User: The target is a chemoreceptor zinc-binding domain-containing protein from Candidatus Competibacteraceae, possibly just one domain of it.

Target sequence: MPQLINQFINAHLQWISKLTASIYGGQIPDRDTASVDNVCALGKWIHGEGNQLHGNVKGFAELREKHRQFHLAVGQVIDLVNANKVDEAKVEMASGKFRQISGEVVNLLSRLRNSIKGVDMAQ

Starting minibinder: NDDDAAIPDGAMLRFHNRLMDLFFGMLDRGEEPSAREVRDMEANLSGLQLRLFREQLRQRIRIARRAQ

Where does the binder sit?

Model: On a helical surface that includes target Leu13, Ile16, Thr20 and Val106. The binder's first and third helices cover it, while its opening loop lies along target Arg113 and Asn114. All structures and outcomes here are computed, not measured.

User: What does the binder trial p.Phe23Val/p.Leu52Gln do?

Model: Binder Phe23, in the first helix, has no stable contact; Leu52, in the third, touches target Ile9, Asn10 and Leu13. Computed binding goes down sharply, so the start remains the baseline. Gln52 loses target Ile9. A polar amide may suit this greasy spot poorly, though either mutation could be responsible.

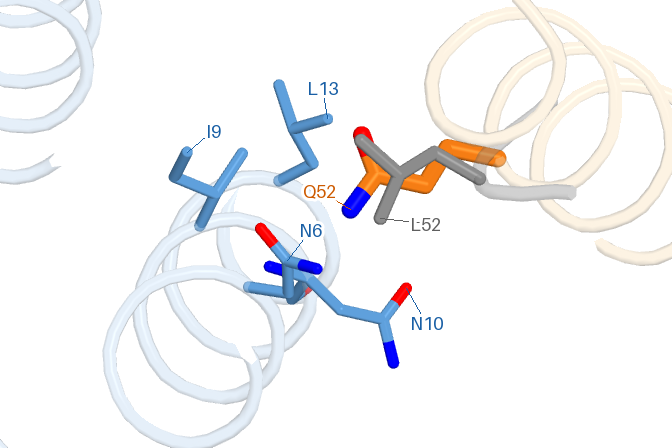
Binder p.Leu52Gln near target Ile9, Asn10 and Leu13, with the old side chain gray, the new orange and target residues blue. Only one of the repeated predictions is pictured each time, with dashes for its possible hydrogen bonds; only those that persist from model to model count as bonds in the text.

User: And p.Asp4Tyr/p.Ile7Val/p.Leu19Gln?

Model: In the binder's loop, Asp4 grazes target Lys117, and Ile7 meets target Arg113 and Asn114. First-helix Leu19 touches target Leu13. The predicted loss is large. The variant cannot be placed reliably, so its contacts offer no explanation.

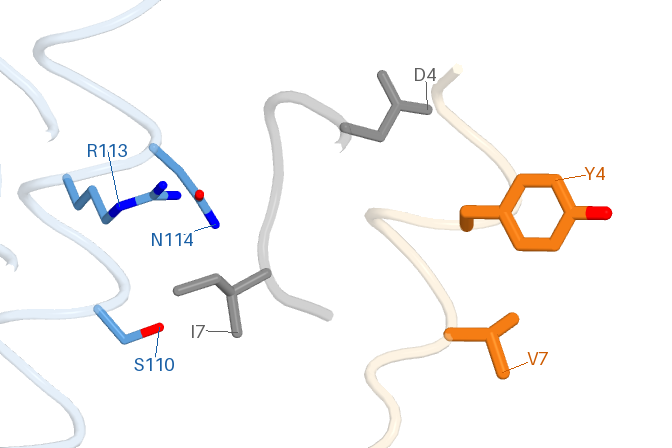
Binder p.Asp4Tyr/p.Ile7Val, overlaid on the earlier pose, near target Ser110, Arg113 and Asn114.

User: What about p.Asp3Glu/p.Leu48Phe/p.Arg60Phe?

Model: Binder Asp3 brushes target Arg113. In the third helix, Leu48 touches target Asn6, and Arg60 target Ser17 and Thr20. This is a predicted gain and becomes the baseline. Glu3 makes backbone hydrogen bonds with target Asn6 and Arg113, Phe48 adds target Ile9, and Phe60 rests on target Thr20. The rings may bury more nonpolar surface, but no mutation is isolated.

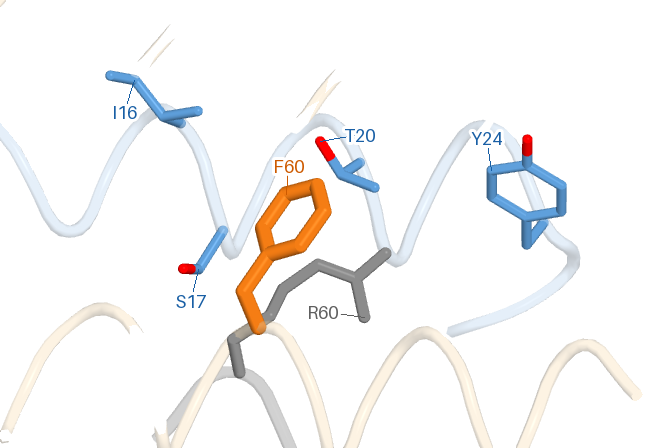
Binder p.Arg60Phe near target Ile16, Ser17 and Thr20.

User: How does p.Asn17Asp fare?

Model: Binder Asn17, in the first helix, scarcely reaches target Arg99. Computed binding holds steady, and the baseline stays. Asp17 forms a salt bridge and backbone hydrogen bond with that arginine, perhaps repaying only the cost of shedding water.

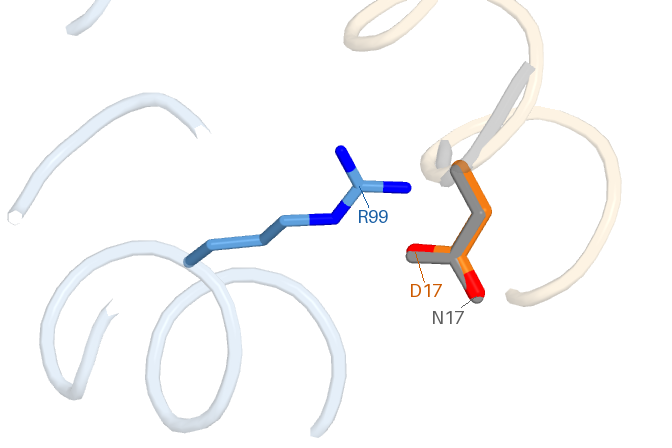
Binder p.Asn17Asp beside target Arg99.

User: And p.Asp4Gln/p.Gln56Asn/p.Phe60Leu?

Model: Binder Asp4 contacts target Pro2 and Lys117. Third-helix Gln56 hydrogen-bonds to target Asn10 and touches target Leu13, while Phe60 meets target Thr20. Computed binding goes down. Gln4 loses target Pro2, Asn56 adds a bond to target Gln14's backbone, and Leu60 touches target Ser17 and Thr20. Binder Ile63 leaves that threonine, so the smaller helix residues may alter the fit.

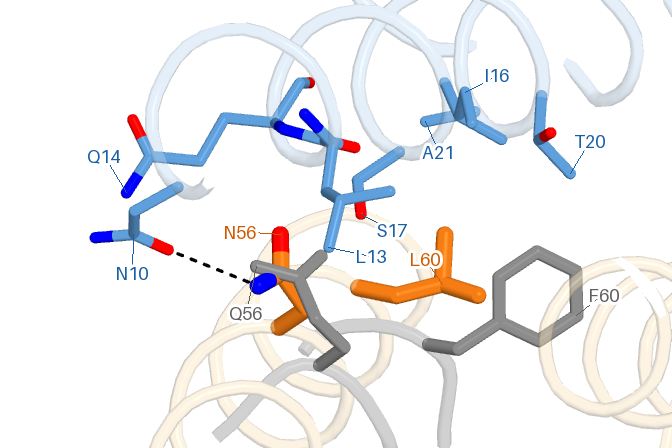
Binder p.Gln56Asn/p.Phe60Leu near target Asn10, Gln14, Ser17 and Thr20.

User: What happens with p.Ile7Tyr/p.His16Trp/p.Gln56Leu?

Model: Binder His16, in the first helix, hydrogen-bonds to target Ser102 and Gly103 and lies against target Val106. Ile7 meets target Arg113 and Asn114, and Gln56 target Asn10 and Leu13. Predicted binding is about level, so nothing carries forward. Tyr7 keeps the loop contacts, while Trp16 and Leu56 lose the hydrogen bonds. The tryptophan's added reach to target Leu13, Ile16 and Arg99 may compensate.

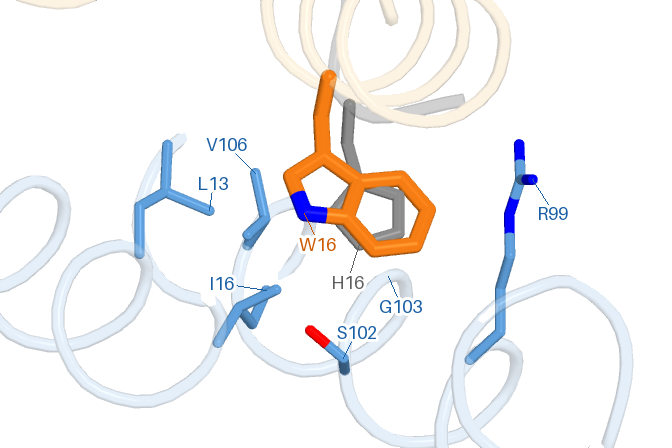
Binder p.His16Trp among target Leu13, Ile16, Ser102 and Val106.

User: And p.Phe24Leu?

Model: Binder Phe24, in the first helix, sits against target Met93 and Ala94. There is little predicted change, and phenylalanine stays. Leucine reaches both partners, suggesting that this packing does not require a ring.

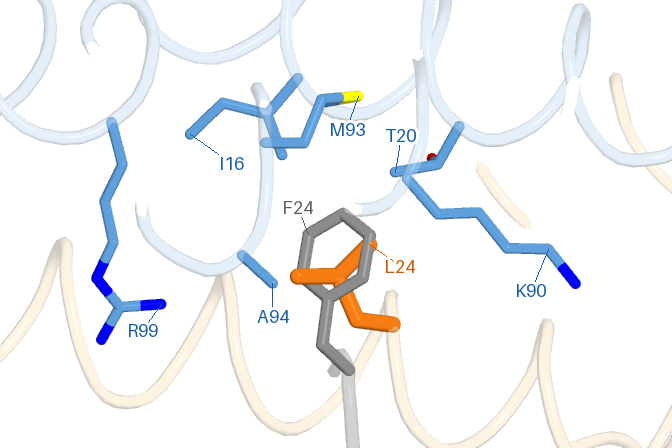
Binder p.Phe24Leu near target Met93 and Ala94.

User: What does p.Leu52Phe do?

Model: Binder Leu52 now touches target Asn10 and Leu13. The result is a predicted loss. Phe52 adds target Gln14, but binder Gln56 loses its hold on target Asn10 and Leu13. The bulkier ring probably crowds this neighbor one helical turn away.

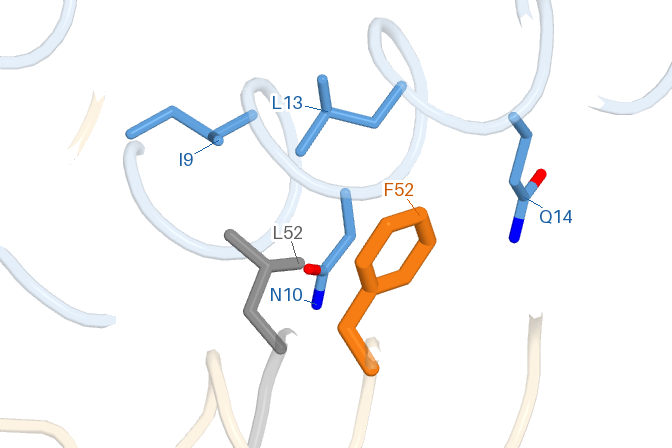
Binder p.Leu52Phe beside target Asn10, Leu13 and Gln14.

User: And p.Phe24Tyr?

Model: Binder Phe24 again starts against target Met93 and Ala94. Computed binding goes up, making this the baseline. Tyrosine keeps both contacts and adds packing and a hydrogen bond with target Thr20. Its hydroxyl, the only chemical addition, likely helps by pairing with the threonine while the ring retains its nonpolar partners.

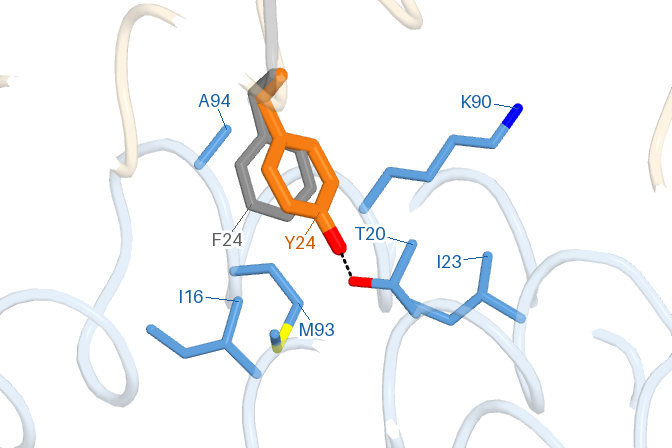
Binder p.Phe24Tyr near target Thr20, Met93 and Ala94.

User: How about p.Asp4Glu/p.Gln56Met?

Model: Binder Asp4 only skims target Pro2, Gln3, Arg113 and Lys117; Gln56 contacts target Asn10 and Leu13. A predicted gain carries both mutations into the baseline. Glu4 hydrogen-bonds to target Gln3 and makes a backbone bond with target Lys117. Met56 trades the bond to target Asn10 for packing across target Leu13 and Ile16, and binder Gln59 gains bonds to target Gln14 and Ser17. Flexible, nonpolar methionine plausibly suits this patch, though the loop mutation may contribute.

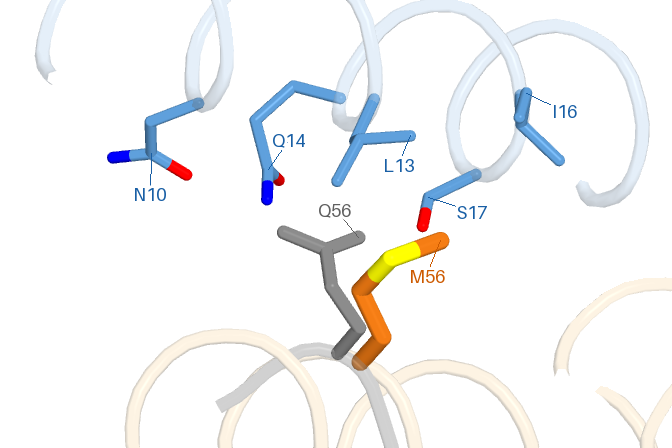
Binder p.Gln56Met near target Asn10, Leu13 and Ile16.

User: What comes of p.Leu13Tyr/p.His16Ser/p.Leu27Pro?

Model: Along the binder's first helix, Leu13 touches target Gly103 and Asn107, His16 target Ser102, Gly103 and Val106, and Leu27 target Tyr24. Computed binding goes down steeply. Tyr13 adds target Glu104 and Pro27 keeps its partner, but Ser16 hardly reaches the target, and binder Tyr24 loses target Thr20. A gap left by histidine and helix strain from proline are both plausible causes.

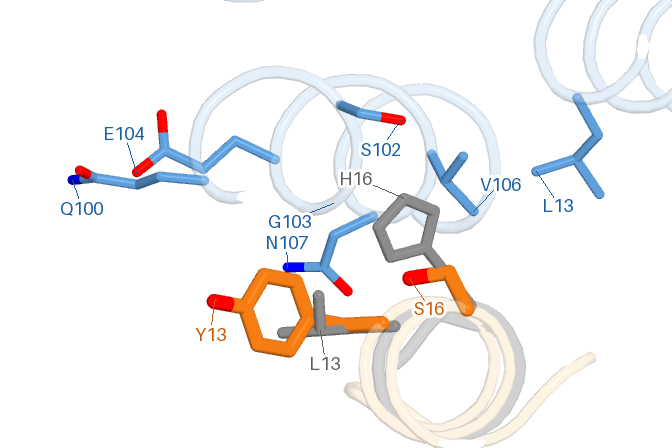
Binder p.Leu13Tyr/p.His16Ser near target Ser102, Gly103, Val106 and Asn107.

User: And p.Glu3Asp?

Model: Binder Glu3 makes backbone hydrogen bonds with target Asn6 and Arg113. The prediction is essentially unchanged, so glutamate stays. Aspartate keeps both bonds, which presumably depend little on side-chain length.

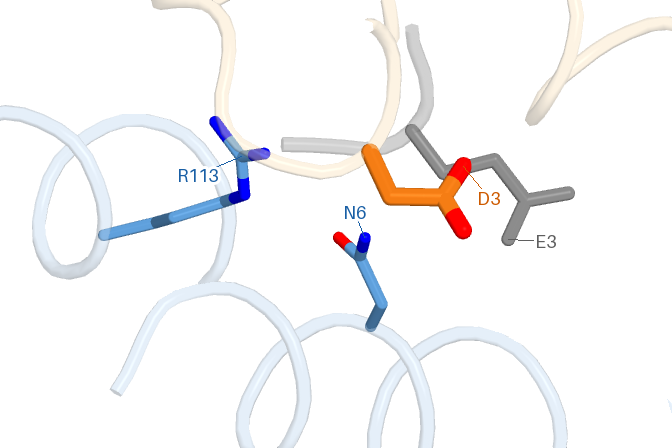
Binder p.Glu3Asp beside target Asn6 and Arg113.

User: What about p.Asp9Glu/p.Arg51Asn?

Model: Binder loop residue Asp9 forms a salt bridge with target Arg111; third-helix Arg51 grazes target Asn10. Computed binding is similar, leaving the baseline in place. Glu9 preserves the bridge and Asn51 has no lasting contact, so either acid seems to serve.

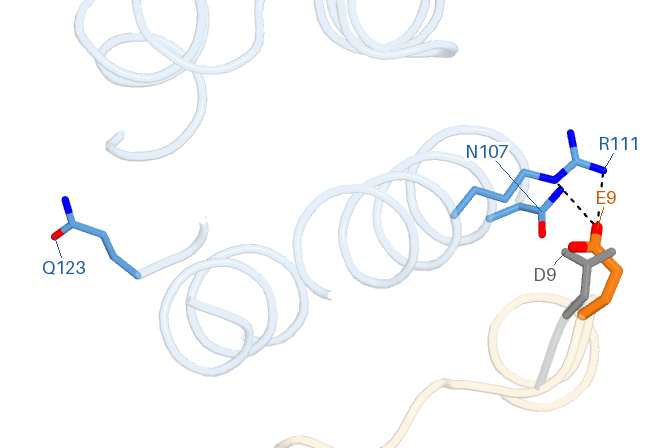
Binder p.Asp9Glu near target Asn107 and Arg111.

User: And p.Glu3Ala/p.Ala5Arg/p.Arg51Lys?

Model: Binder Glu3 and Ala5 make backbone bonds with target Arg113, Glu3 also with target Asn6, and Arg51 brushes target Asn10. Neither gain nor loss is predicted, and the baseline stands. Ala3 and Arg5 keep the bonds to target Arg113, the other bond goes, and Lys51 finds no steady partner. Backbone contact may explain the loop's tolerance.

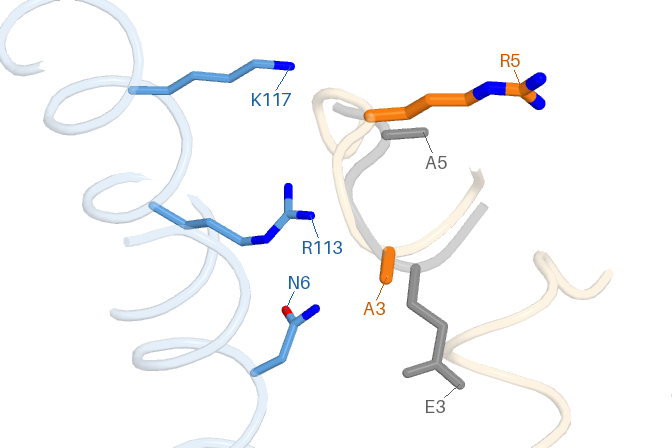
Binder p.Glu3Ala/p.Ala5Arg near target Asn6, Arg113 and Lys117.

User: How does p.Glu3Asn/p.Ile63Ser fare?

Model: Binder Glu3 bonds with target Asn6 and Arg113; third-helix Ile63 covers target Thr20, Ala21 and Tyr24. This trial brings a predicted loss. Asn3 keeps only target Arg113, and Ser63 replaces the packing with a backbone bond to target Gln27. Binder Tyr24 also loses target Thr20. Given position 3's tolerance, removing the nonpolar isoleucine is the likelier cause.

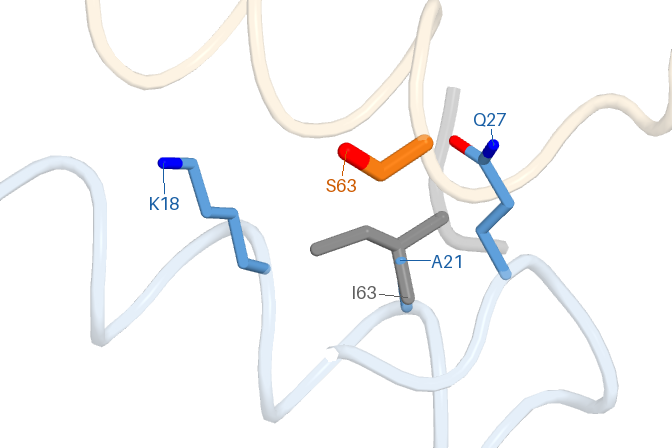
Binder p.Ile63Ser near target Lys18, Ala21 and Gln27, with the old binder overlaid on the new pose.

User: And p.Ala6Glu/p.Phe48Glu/p.Gln59Arg?

Model: Binder Ala6 skims target Arg113, Asn114 and Lys117, Phe48 covers target Asn6 and Ile9, and Gln59 bonds to target Gln14 and Ser17. Computed binding goes down. Glu6 touches target Asn114, Glu48 hydrogen-bonds to target Asn6 and Asn10 but leaves target Ile9, and Arg59 loses target Ser17. The new polar contacts may not repay the lost packing.

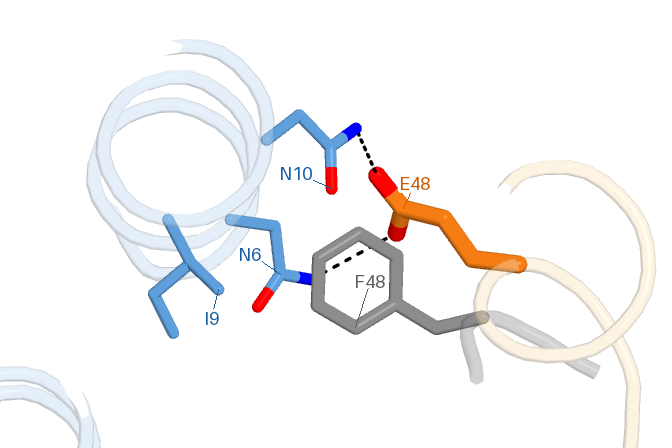
Binder p.Phe48Glu near target Asn6, Ile9 and Asn10.

User: What does p.Glu4Asn do?

Model: Binder Glu4 bonds with target Gln3 and Lys117. Predicted binding hardly moves, so glutamate remains. Asn4 exchanges both bonds for contact with target Pro2, suggesting that they are dispensable.

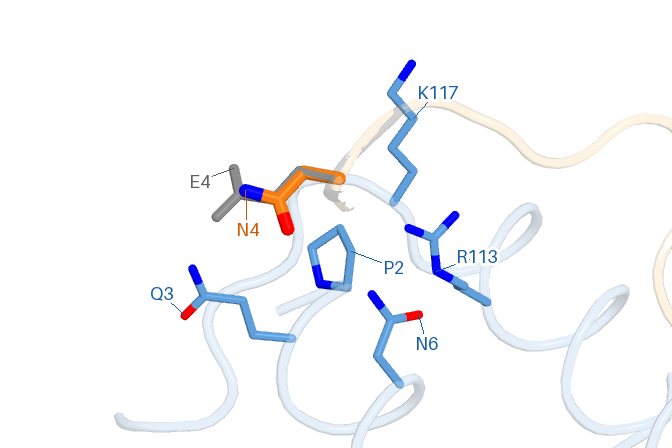
Binder p.Glu4Asn near target Pro2, Gln3 and Lys117.

User: And p.Glu3Gln?

Model: Binder Glu3 has its backbone bonds with target Asn6 and Arg113. Computed binding stays level, and the baseline is kept. Glutamine retains both bonds, so the charge appears unnecessary.

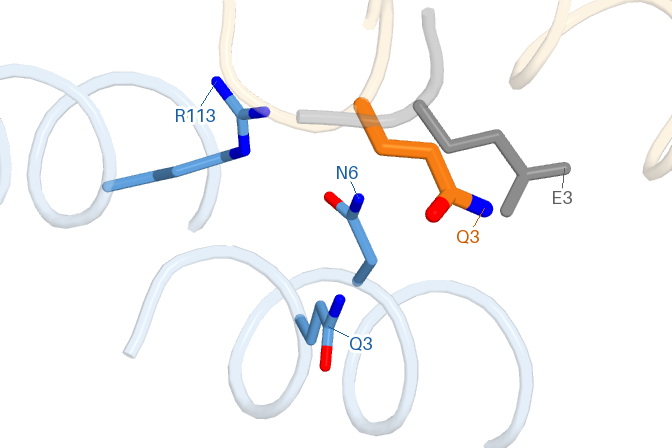
Binder p.Glu3Gln near target Gln3, Asn6 and Arg113.

User: Which design is best overall?

Model: The baseline carrying p.Asp3Glu/p.Asp4Glu/p.Phe24Tyr/p.Leu48Phe/p.Gln56Met/p.Arg60Phe, a large predicted gain over the start with a confidently modelled interface.

Its sequence: NDEEAAIPDGAMLRFHNRLMDLFYGMLDRGEEPSAREVRDMEANLSGFQLRLFREMLRQFIRIARRAQ

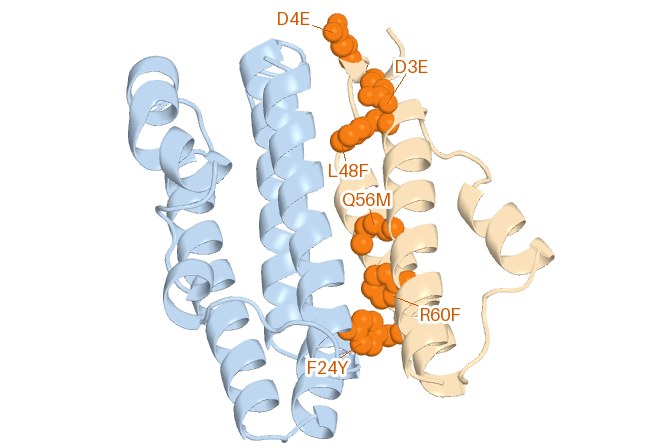
The whole final complex, with the target pale blue, the binder pale orange and side chains that differ from the start as orange spheres.

User: What does this target want from a binder?

Model: The predictions favor fitted nonpolar packing with well-placed hydrogen bonds. Binder Phe48, Leu52, Met56, Phe60 and Ile63 cover the target strip from Ile9 to Tyr24, with binder Gln59 bonding alongside. On the binder's first helix, they favor tyrosine at 24, reaching target Thr20, and probably a sizeable ring at 16 against target Ser102 and Val106. Binder Asp9 and Asp21 pair with target Arg111 and Arg99, though their necessity is untested, and loop positions 3 to 5 accept varied side chains.

The predictions disfavor phenylalanine at binder position 52. With less certainty, because the mutations come in groups, they also argue against glutamate at 48, glutamine at 19 or 52, serine at 16 or 63, and proline at 27.